Minibinder variants against 3-dehydroquinate dehydratase 2

An arginine on a helix of 3-dehydroquinate dehydratase 2 offers a binder both a charged tip to pair with and a long stem to lean against. The site extends from that helix across a neighbouring strand and its flanking loops. All structures and binding outcomes here are predictions from a computational model, not measurements.

Target sequence: MSLFTILNGPNLNLLGQRQPEIYGYETLADVEADCRAIAEAAGHELFFAQSNREYELIDWIHEARGKSAGIVINPGAFTHTSVAILDALNAFEAPVIEVHISNIHKREVFRHHSYVSTRAEGVIAGLGIEGYGVALRHLINLFSRSS

Starting 74-residue minibinder: GIVLIEPDTPRKRKKMKEMAEKLRSEYKDDVEEVKTFDKKLGDRPALVLIIFYKENPREQAKREIPELIFELMN

The two are predicted to dock like this:
Amino acid sequence: MSLFTILNGPNLNLLGQRQPEIYGYETLADVEADCRAIAEAAGHELFFAQSNREYELIDWIHEARGKSAGIVINPGAFTHTSVAILDALNAFEAPVIEVHISNIHKREVFRHHSYVSTRAEGVIAGLGIEGYGVALRHLINLFSRSS
Amino acid sequence: GIVLIEPDTPRKRKKMKEMAEKLRSEYKDDVEEVKTFDKKLGDRPALVLIIFYKENPREQAKREIPELIFELMN
């Protein structure tokens, strides 16, 4: 029916390995499998990707334009530093939900004004990997209402 | 803690207030604190909900709260 996009920034390829007491033992592949099941059960396709490289995230956001019904993005460290990703997201014309796995070390983020958050329709932090599914289901729900 | 940020609309404001009350009363054994406040994201008004778990929340609460977040968003 449509395409949904989930993008992951730096270091998320190490999910399940680094600091599992903070981020959990599930891997990014586990997140992808769960989200793909959600999208496919709703009759949609999923593009799921991770990069440590800012330009790859930007290029994927560009590729989503006109094709994807929504983006879930966990920008990792780029949350507070990348005007370039913000600008790319501003050119994307469907809904964007920002997610973060943990909020223990990022409680101050919202006081220092995340770049991505100024474009995102909503932000979910601290739900662990469940945040991706909640965000994706929300985007699918929005798409269903607009169809 | 859990952070949810949503657009500031009358509907979302009412739902967020109801959610905060529900968390403080029905989940008081699991939730240490619930904060709500207004924030601007760029020029867009937004509502913030922050939930702090107690040290050992019930496994039931950890399963239910993500679904409450989904319901609030919709």
């Amino acid at each position: 029916m449509s395409l949904f996009t989930i993008l992951n920034g730096p270091n998320l390829n190490l999910l399940g390995q680094r600091q599992p007491e903070i981020y959990g033992y599930e891997t990014l592949a586990d997140v992808e499998a769960d989200c793909r099941a959600i999208a496919e059960a709703a009759g949609h396709e999923l593009f799921f990707a991770q990069s440590n490289r800012e330009y790859e995230l930007i290029d994927w956001i560009h590729e989503a334009r006109g094709k994807s019904a929504g983006i879930v993005i966990n920008p990792g460290a780029f949350t507070h530093t990348s005007v370039a990703i913000l600008d790319a997201l501003n050119a994307f014309e469907a809904p964007v939900i920002e997610v973060h796995i943990s909020n223990i070390h990022k409680r101050e983020v919202f006081r220092h004004h995340s770049y991505v958050s100024t474009r995102a329709e909503g932000v979910i932090a601290g739900l662990g990997i469940e945040g991706y599914g909640v965000a994706l289901r929300h985007l699918i729900n929005l798409f269903s209402r607009s169809s | 803690g859990i952070v949810l940020i949503e657009p500031d609309t009358p509907r979302k404001r009412k739902k967020m207030k109801e959610m905060a009350e529900k968390l403080r009363s029905e989940y008081k054994d699991d939730v240490e604190e619930v904060k709500t406040f207004d924030k601007k994201l760029g020029d867009r008004p937004a509502l913030v909900l922050i939930i702090f778990y107690k040290e050992n929340p019930r496994e039931q609460a950890k399963r239910e709260i993500p679904e409450l977040i989904f319901e609030l968003m919709n």

The binder's first strand pairs with the target's strand, V3 and I5 making backbone hydrogen bonds to target A125 and V123. Binder K39, L41 and R44 meet the target between F110 and A120. On the binder's second helix, E67 and F70 engage the arginine, target R137, while M73 rests on target I124 and H138. Each candidate carries mutations in the binder and is compared with the baseline, the best design up to that point.

The first candidate combines K39->E with A46->M and is far less likely to bind, by the model. In the second strand, K39 lies against target F110 and hydrogen-bonds to its backbone, while third-strand A46 has no lasting contact. Glutamate cannot donate a hydrogen bond as lysine does, which may matter, but the model cannot place this candidate reliably and either mutation could be responsible.

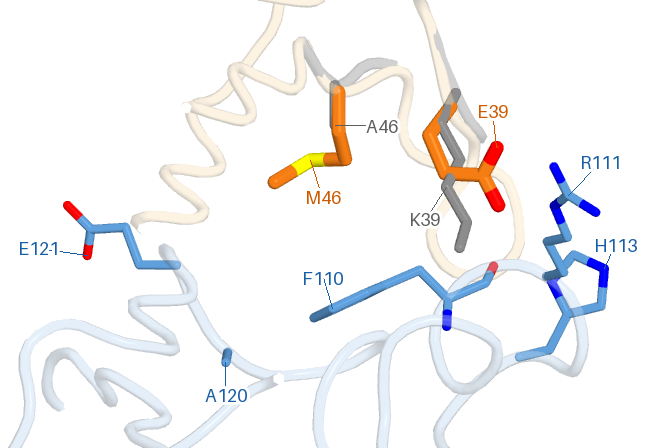
K39->E and A46->M laid onto the earlier pose, with old side chains gray, new ones orange, and target residues including F110, A120 and E121 blue. Each close-up shows one of several predicted models, with close polar atoms joined by dashes; the description keeps to bonds found in a majority of the models.

With G42->A and F70->D, the design comes out far behind in the prediction. Loop residue G42 only grazes target T118, whereas the F70 ring rests against target R137. Aspartate might pair with arginine in principle, but it offers little packing surface, and alanine may restrict the loop. Without a dependable pose, both explanations are tentative.

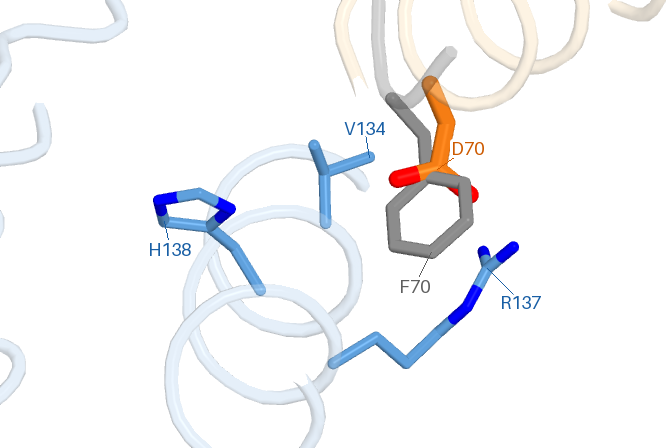
F70->D laid onto the earlier pose, beside target V134, R137 and H138.

A46->R and F52->D, both in the third strand, give a candidate predicted to bind far better. R46 reaches the backbone of target A120 with a hydrogen bond, and D52 trades the ring's contact with target R107 for a salt bridge to target K106. Binder V3 gains contact with target H105, binder R44 shifts a hydrogen bond from target S117 to R119, and binder K39 loses its bond to target F110. Both new side chains plausibly suit this polar surface, and the pair enters the baseline.

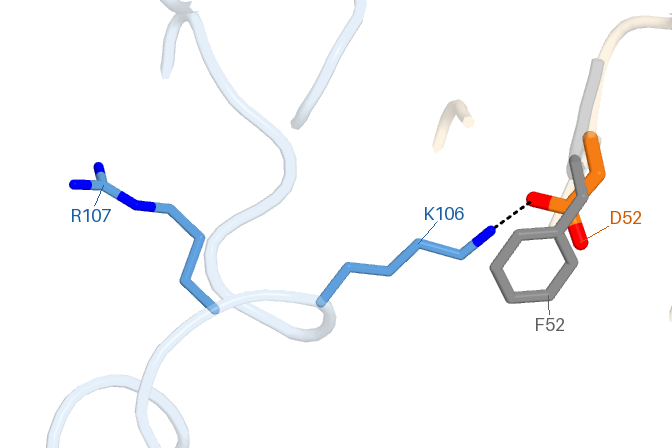
F52->D with target K106 and R107.

R44->K leaves predicted binding about the same, and the baseline keeps arginine. From the third strand, R44 hydrogen-bonds to the backbone of target T118 and R119, while lysine retains only the bond to T118. The bond to R119 therefore seems dispensable when a long, positive side chain remains.

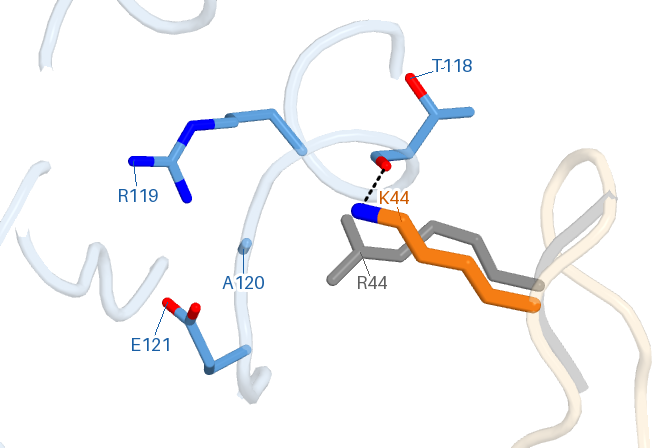
R44->K with target T118, R119, A120 and E121.

The candidate carrying I5->M is predicted to bind worse. Both residues hydrogen-bond to target V123 through the backbone and pack against it, so the contacts do not explain the difference. Isoleucine branches close to the backbone and favors strands, and it may hold this pairing more steadily than flexible methionine.

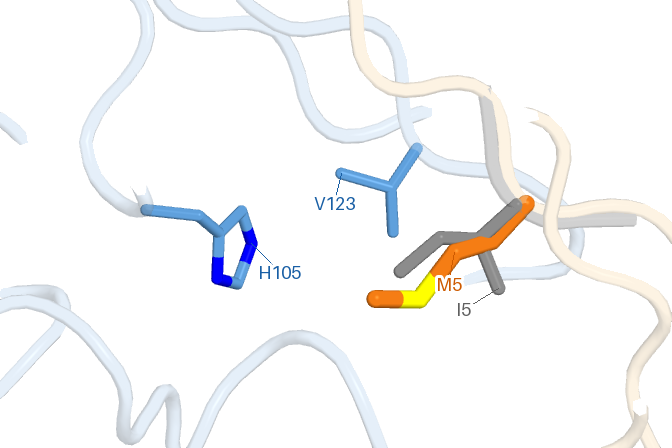
I5->M with target H105 and V123.

Combining L4->Y with I5->M also puts the design behind in the prediction. Tyrosine settles against target I124, which leucine only brushes, and binder R46 gains a hydrogen bond to the backbone of target S117. M5 keeps the contacts with target V123. The added interactions apparently fail to offset the cost of methionine.

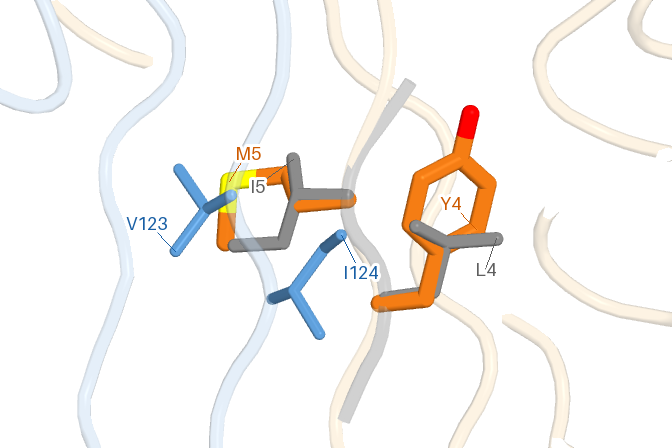
L4->Y and I5->M with target V123 and I124.

I5->N together with R44->K makes binding far less likely, by the model. N5 keeps the contacts with target V123, and K44 again gives up the bond to target R119. Binder L41 and R46 gain contacts with target T118 and E121, respectively, while binder P66 leaves target E130. Since R44->K alone is neutral, asparagine is the likelier cause, perhaps because it is polar and a poor strand former.

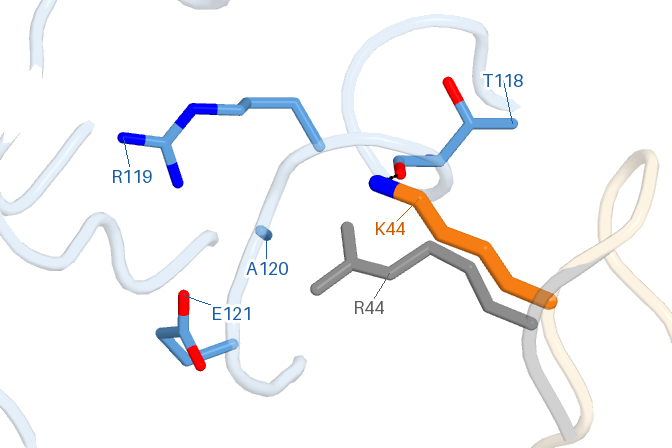
R44->K beside target residues T118 through E121.

F37->E, in the second strand, comes out ahead in the prediction and joins the baseline. Neither side chain makes a sustained contact with the target, so the interface offers no direct explanation. Glutamate may simply suit this part of the binder better than an aromatic ring does.

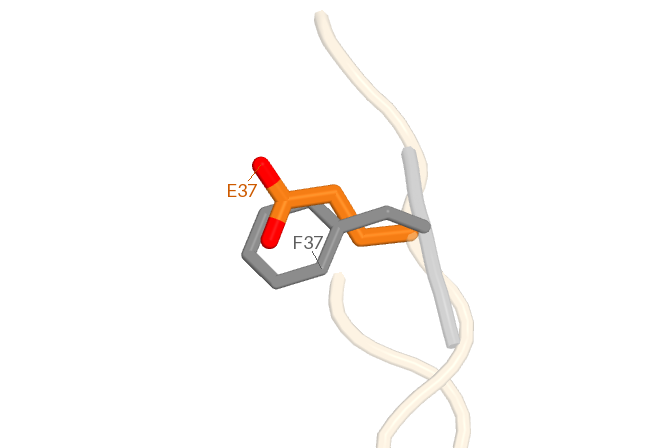
F37->E, with no target residue near enough to be drawn.

A candidate with L41->N and R46->E is predicted to bind far worse. Where leucine lies against target S117, asparagine hydrogen-bonds to that residue's backbone and contacts target T118. E46 loses the bond to target A120 and only skims S117, and binder R44 lets go of target R119. A negative side chain probably fits poorly among backbone carbonyls near target E121, although the two mutations are not separated.

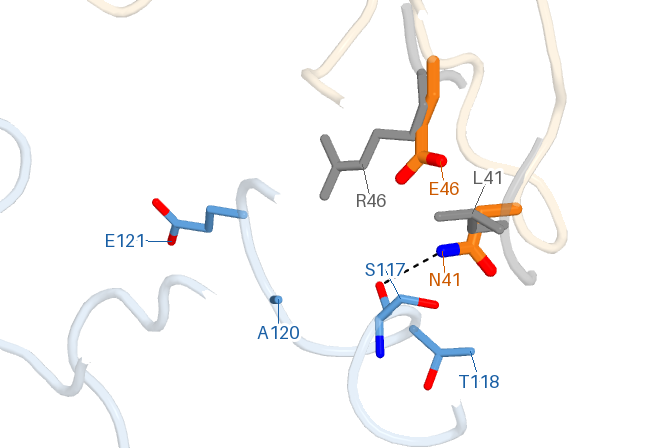
L41->N and R46->E with target S117, T118, A120 and E121.

P66->V finishes about level with the baseline in the prediction and is not kept. Proline, in the second helix, touches target L127 and E130, while valine retains only E130. Binder I69 takes up contact with target L127 and binder F70 with target V134, so neighbours along the helix appear to compensate.

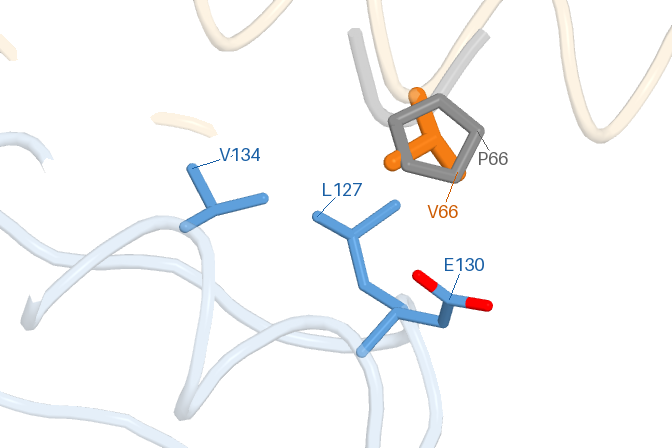
P66->V with target L127, E130 and V134.

With L4->M and R46->K, the design is far less likely to bind, by the model. Binder position 4 stays at the margin of target V123, and lysine preserves the hydrogen bond to target A120, so the contacts reveal little. Arginine's broad, flat tip may hold that backbone in a way lysine cannot, but methionine could also contribute.

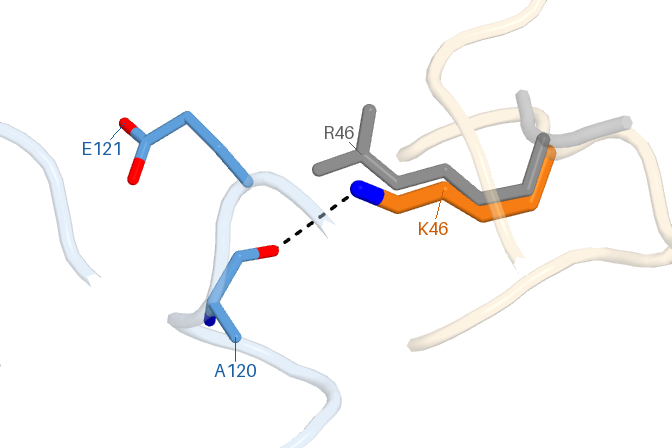
R46->K with target A120 and E121.

R46->Y on its own falls far behind in the prediction. Tyrosine loses the hydrogen bond to target A120 and hardly meets that residue, while binder R44 loses both its bond and its packing with target R119. This isolates position 46 as sensitive, and suggests that arginine there also helps seat its neighbour against the target loop.

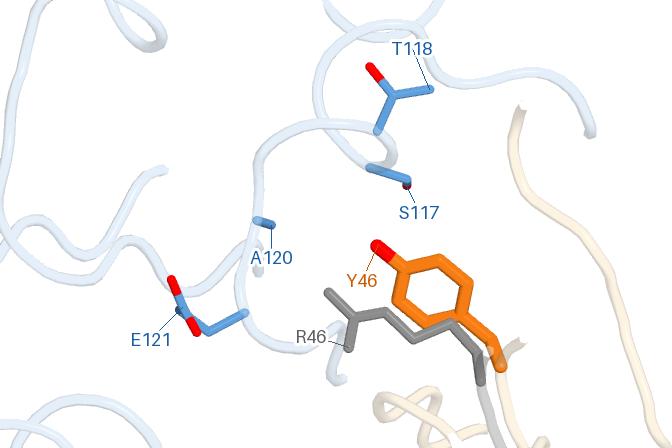
R46->Y with target S117, T118, A120 and E121.

E6->I paired with N74->S is predicted to bind better, and both pass into the baseline. Binder position 6 only grazes target E121, before and after. At the binder's end, N74 hydrogen-bonds to target H138, N141 and R145, whereas serine touches them only lightly, so the contacts do not account for the gain. Isoleucine may help by favoring the strand or by removing a negative charge near target E121, but neither mutation is tested alone.

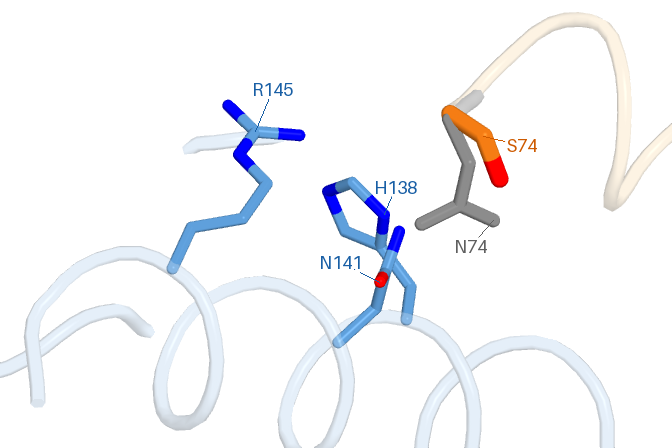
N74->S with target H138, N141 and R145.

G1->E and M73->L yield a candidate that is less likely to bind, by the model. Unlike the loosely placed glycine, E1 hydrogen-bonds to target N103 and lies against target K106, but the salt bridge from binder D52 to that lysine disappears. L73 keeps target H138 and loses target I124, while binder I69 gains target L127. Competition for the lysine or leucine's shorter reach could explain the result.

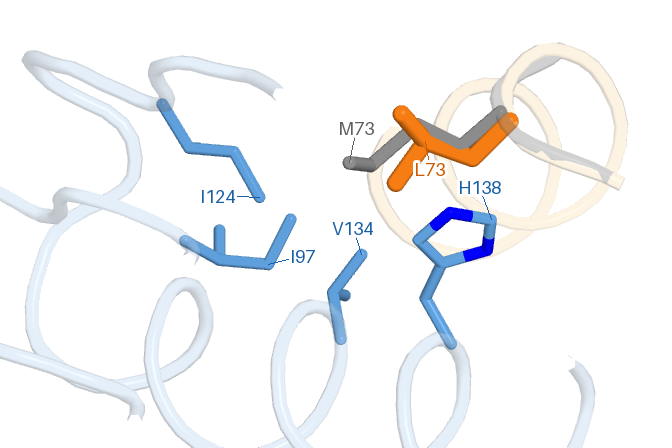
M73->L with target I97, I124, V134 and H138.

F70->Q comes out behind in the prediction. Glutamine still lies along target R137 and adds target V134, and binder I69 and M73 gain interactions with target L127 and H138, respectively. However, the salt bridge between binder E67 and target R137 is lost. The phenyl ring may hold the arginine in position for that pairing better than a polar side chain can.

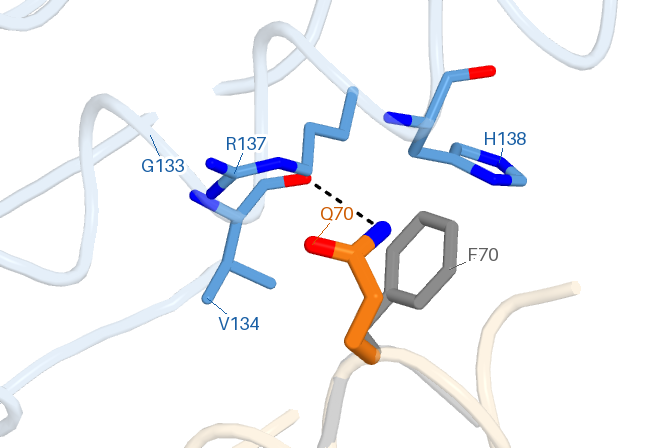
F70->Q with target G133, V134, R137 and H138.

The combination of L4->V and M73->Y is predicted to bind worse. V4 remains marginal to the interface. Tyrosine keeps methionine's contacts with target I124 and H138, adds target G122 and hydrogen-bonds to the backbone of target V123. These extra contacts leave the decline unexplained, though the ring may crowd the strand pairing or the binder may need leucine at position 4.

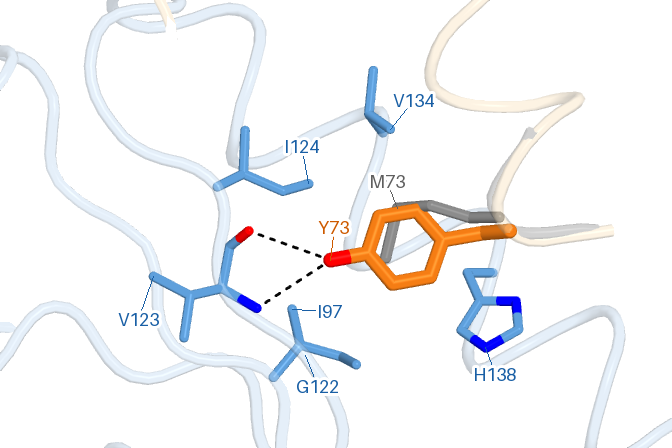
M73->Y with target residues including G122, V123, I124 and H138.

G1->T with I5->Y leaves the design far behind in the prediction. Threonine rests against target K106 and hydrogen-bonds to it, and tyrosine preserves the contacts with target V123, but binder R44 now sits near the like charge of target R119. A poor fit for the bulky ring would agree with the other replacements of I5, although threonine's share is unknown.

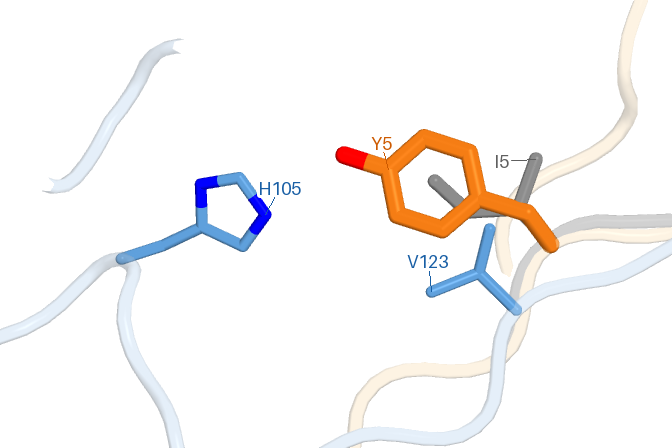
I5->Y with target H105 and V123.

P7->N and P66->I together make no appreciable difference to predicted binding, and neither is kept. First-strand position 7 stays at the fringe of target E121. Like valine, I66 retains target E130 while binder I69 takes over target L127. Binder R46 gains a bond to the backbone of target S117, and binder R11 is no longer near the like charge of target R145, without evident net benefit.

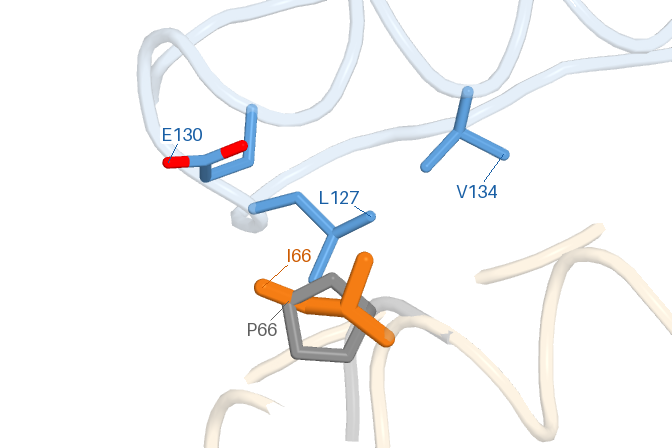
P66->I with target L127, E130 and V134.

The best design overall carries E6->I, F37->E, A46->R, F52->D and N74->S. It is predicted to bind far better than the start, and its interface is modelled with confidence.

Final sequence: GIVLIIPDTPRKRKKMKEMAEKLRSEYKDDVEEVKTEDKKLGDRPRLVLIIDYKENPREQAKREIPELIFELMS

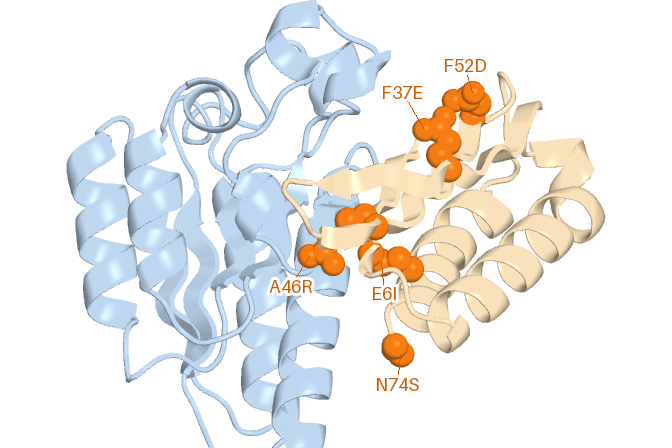
The final complex, with the target pale blue, the binder pale orange and side chains that differ from the start as orange spheres.

The predictions favor a binder that pairs a strand with target V123 and A125, using branched hydrophobic residues at positions 3 and 5. Isoleucine is preferred at 5, where every candidate with methionine, asparagine or tyrosine falls behind. The target backbone from T118 to A120 suits long, positive hydrogen-bond donors: arginine at binder position 46, and arginine or lysine at 44. In the final model, binder R44 also forms a salt bridge with target E121, as binder D52 does with target K106.

Along the second helix, the predictions favor phenylalanine at 70 and glutamate at 67 against target R137, with methionine at 73 spanning target I124 and H138. Binder I2 and P66 cover target L127, and position 66 tolerates valine or isoleucine. The changes to avoid, by the model, are replacing R46 or I5 and putting a polar residue at 70. Extra hydrogen bonds at the binder's ends bring no evident predicted advantage.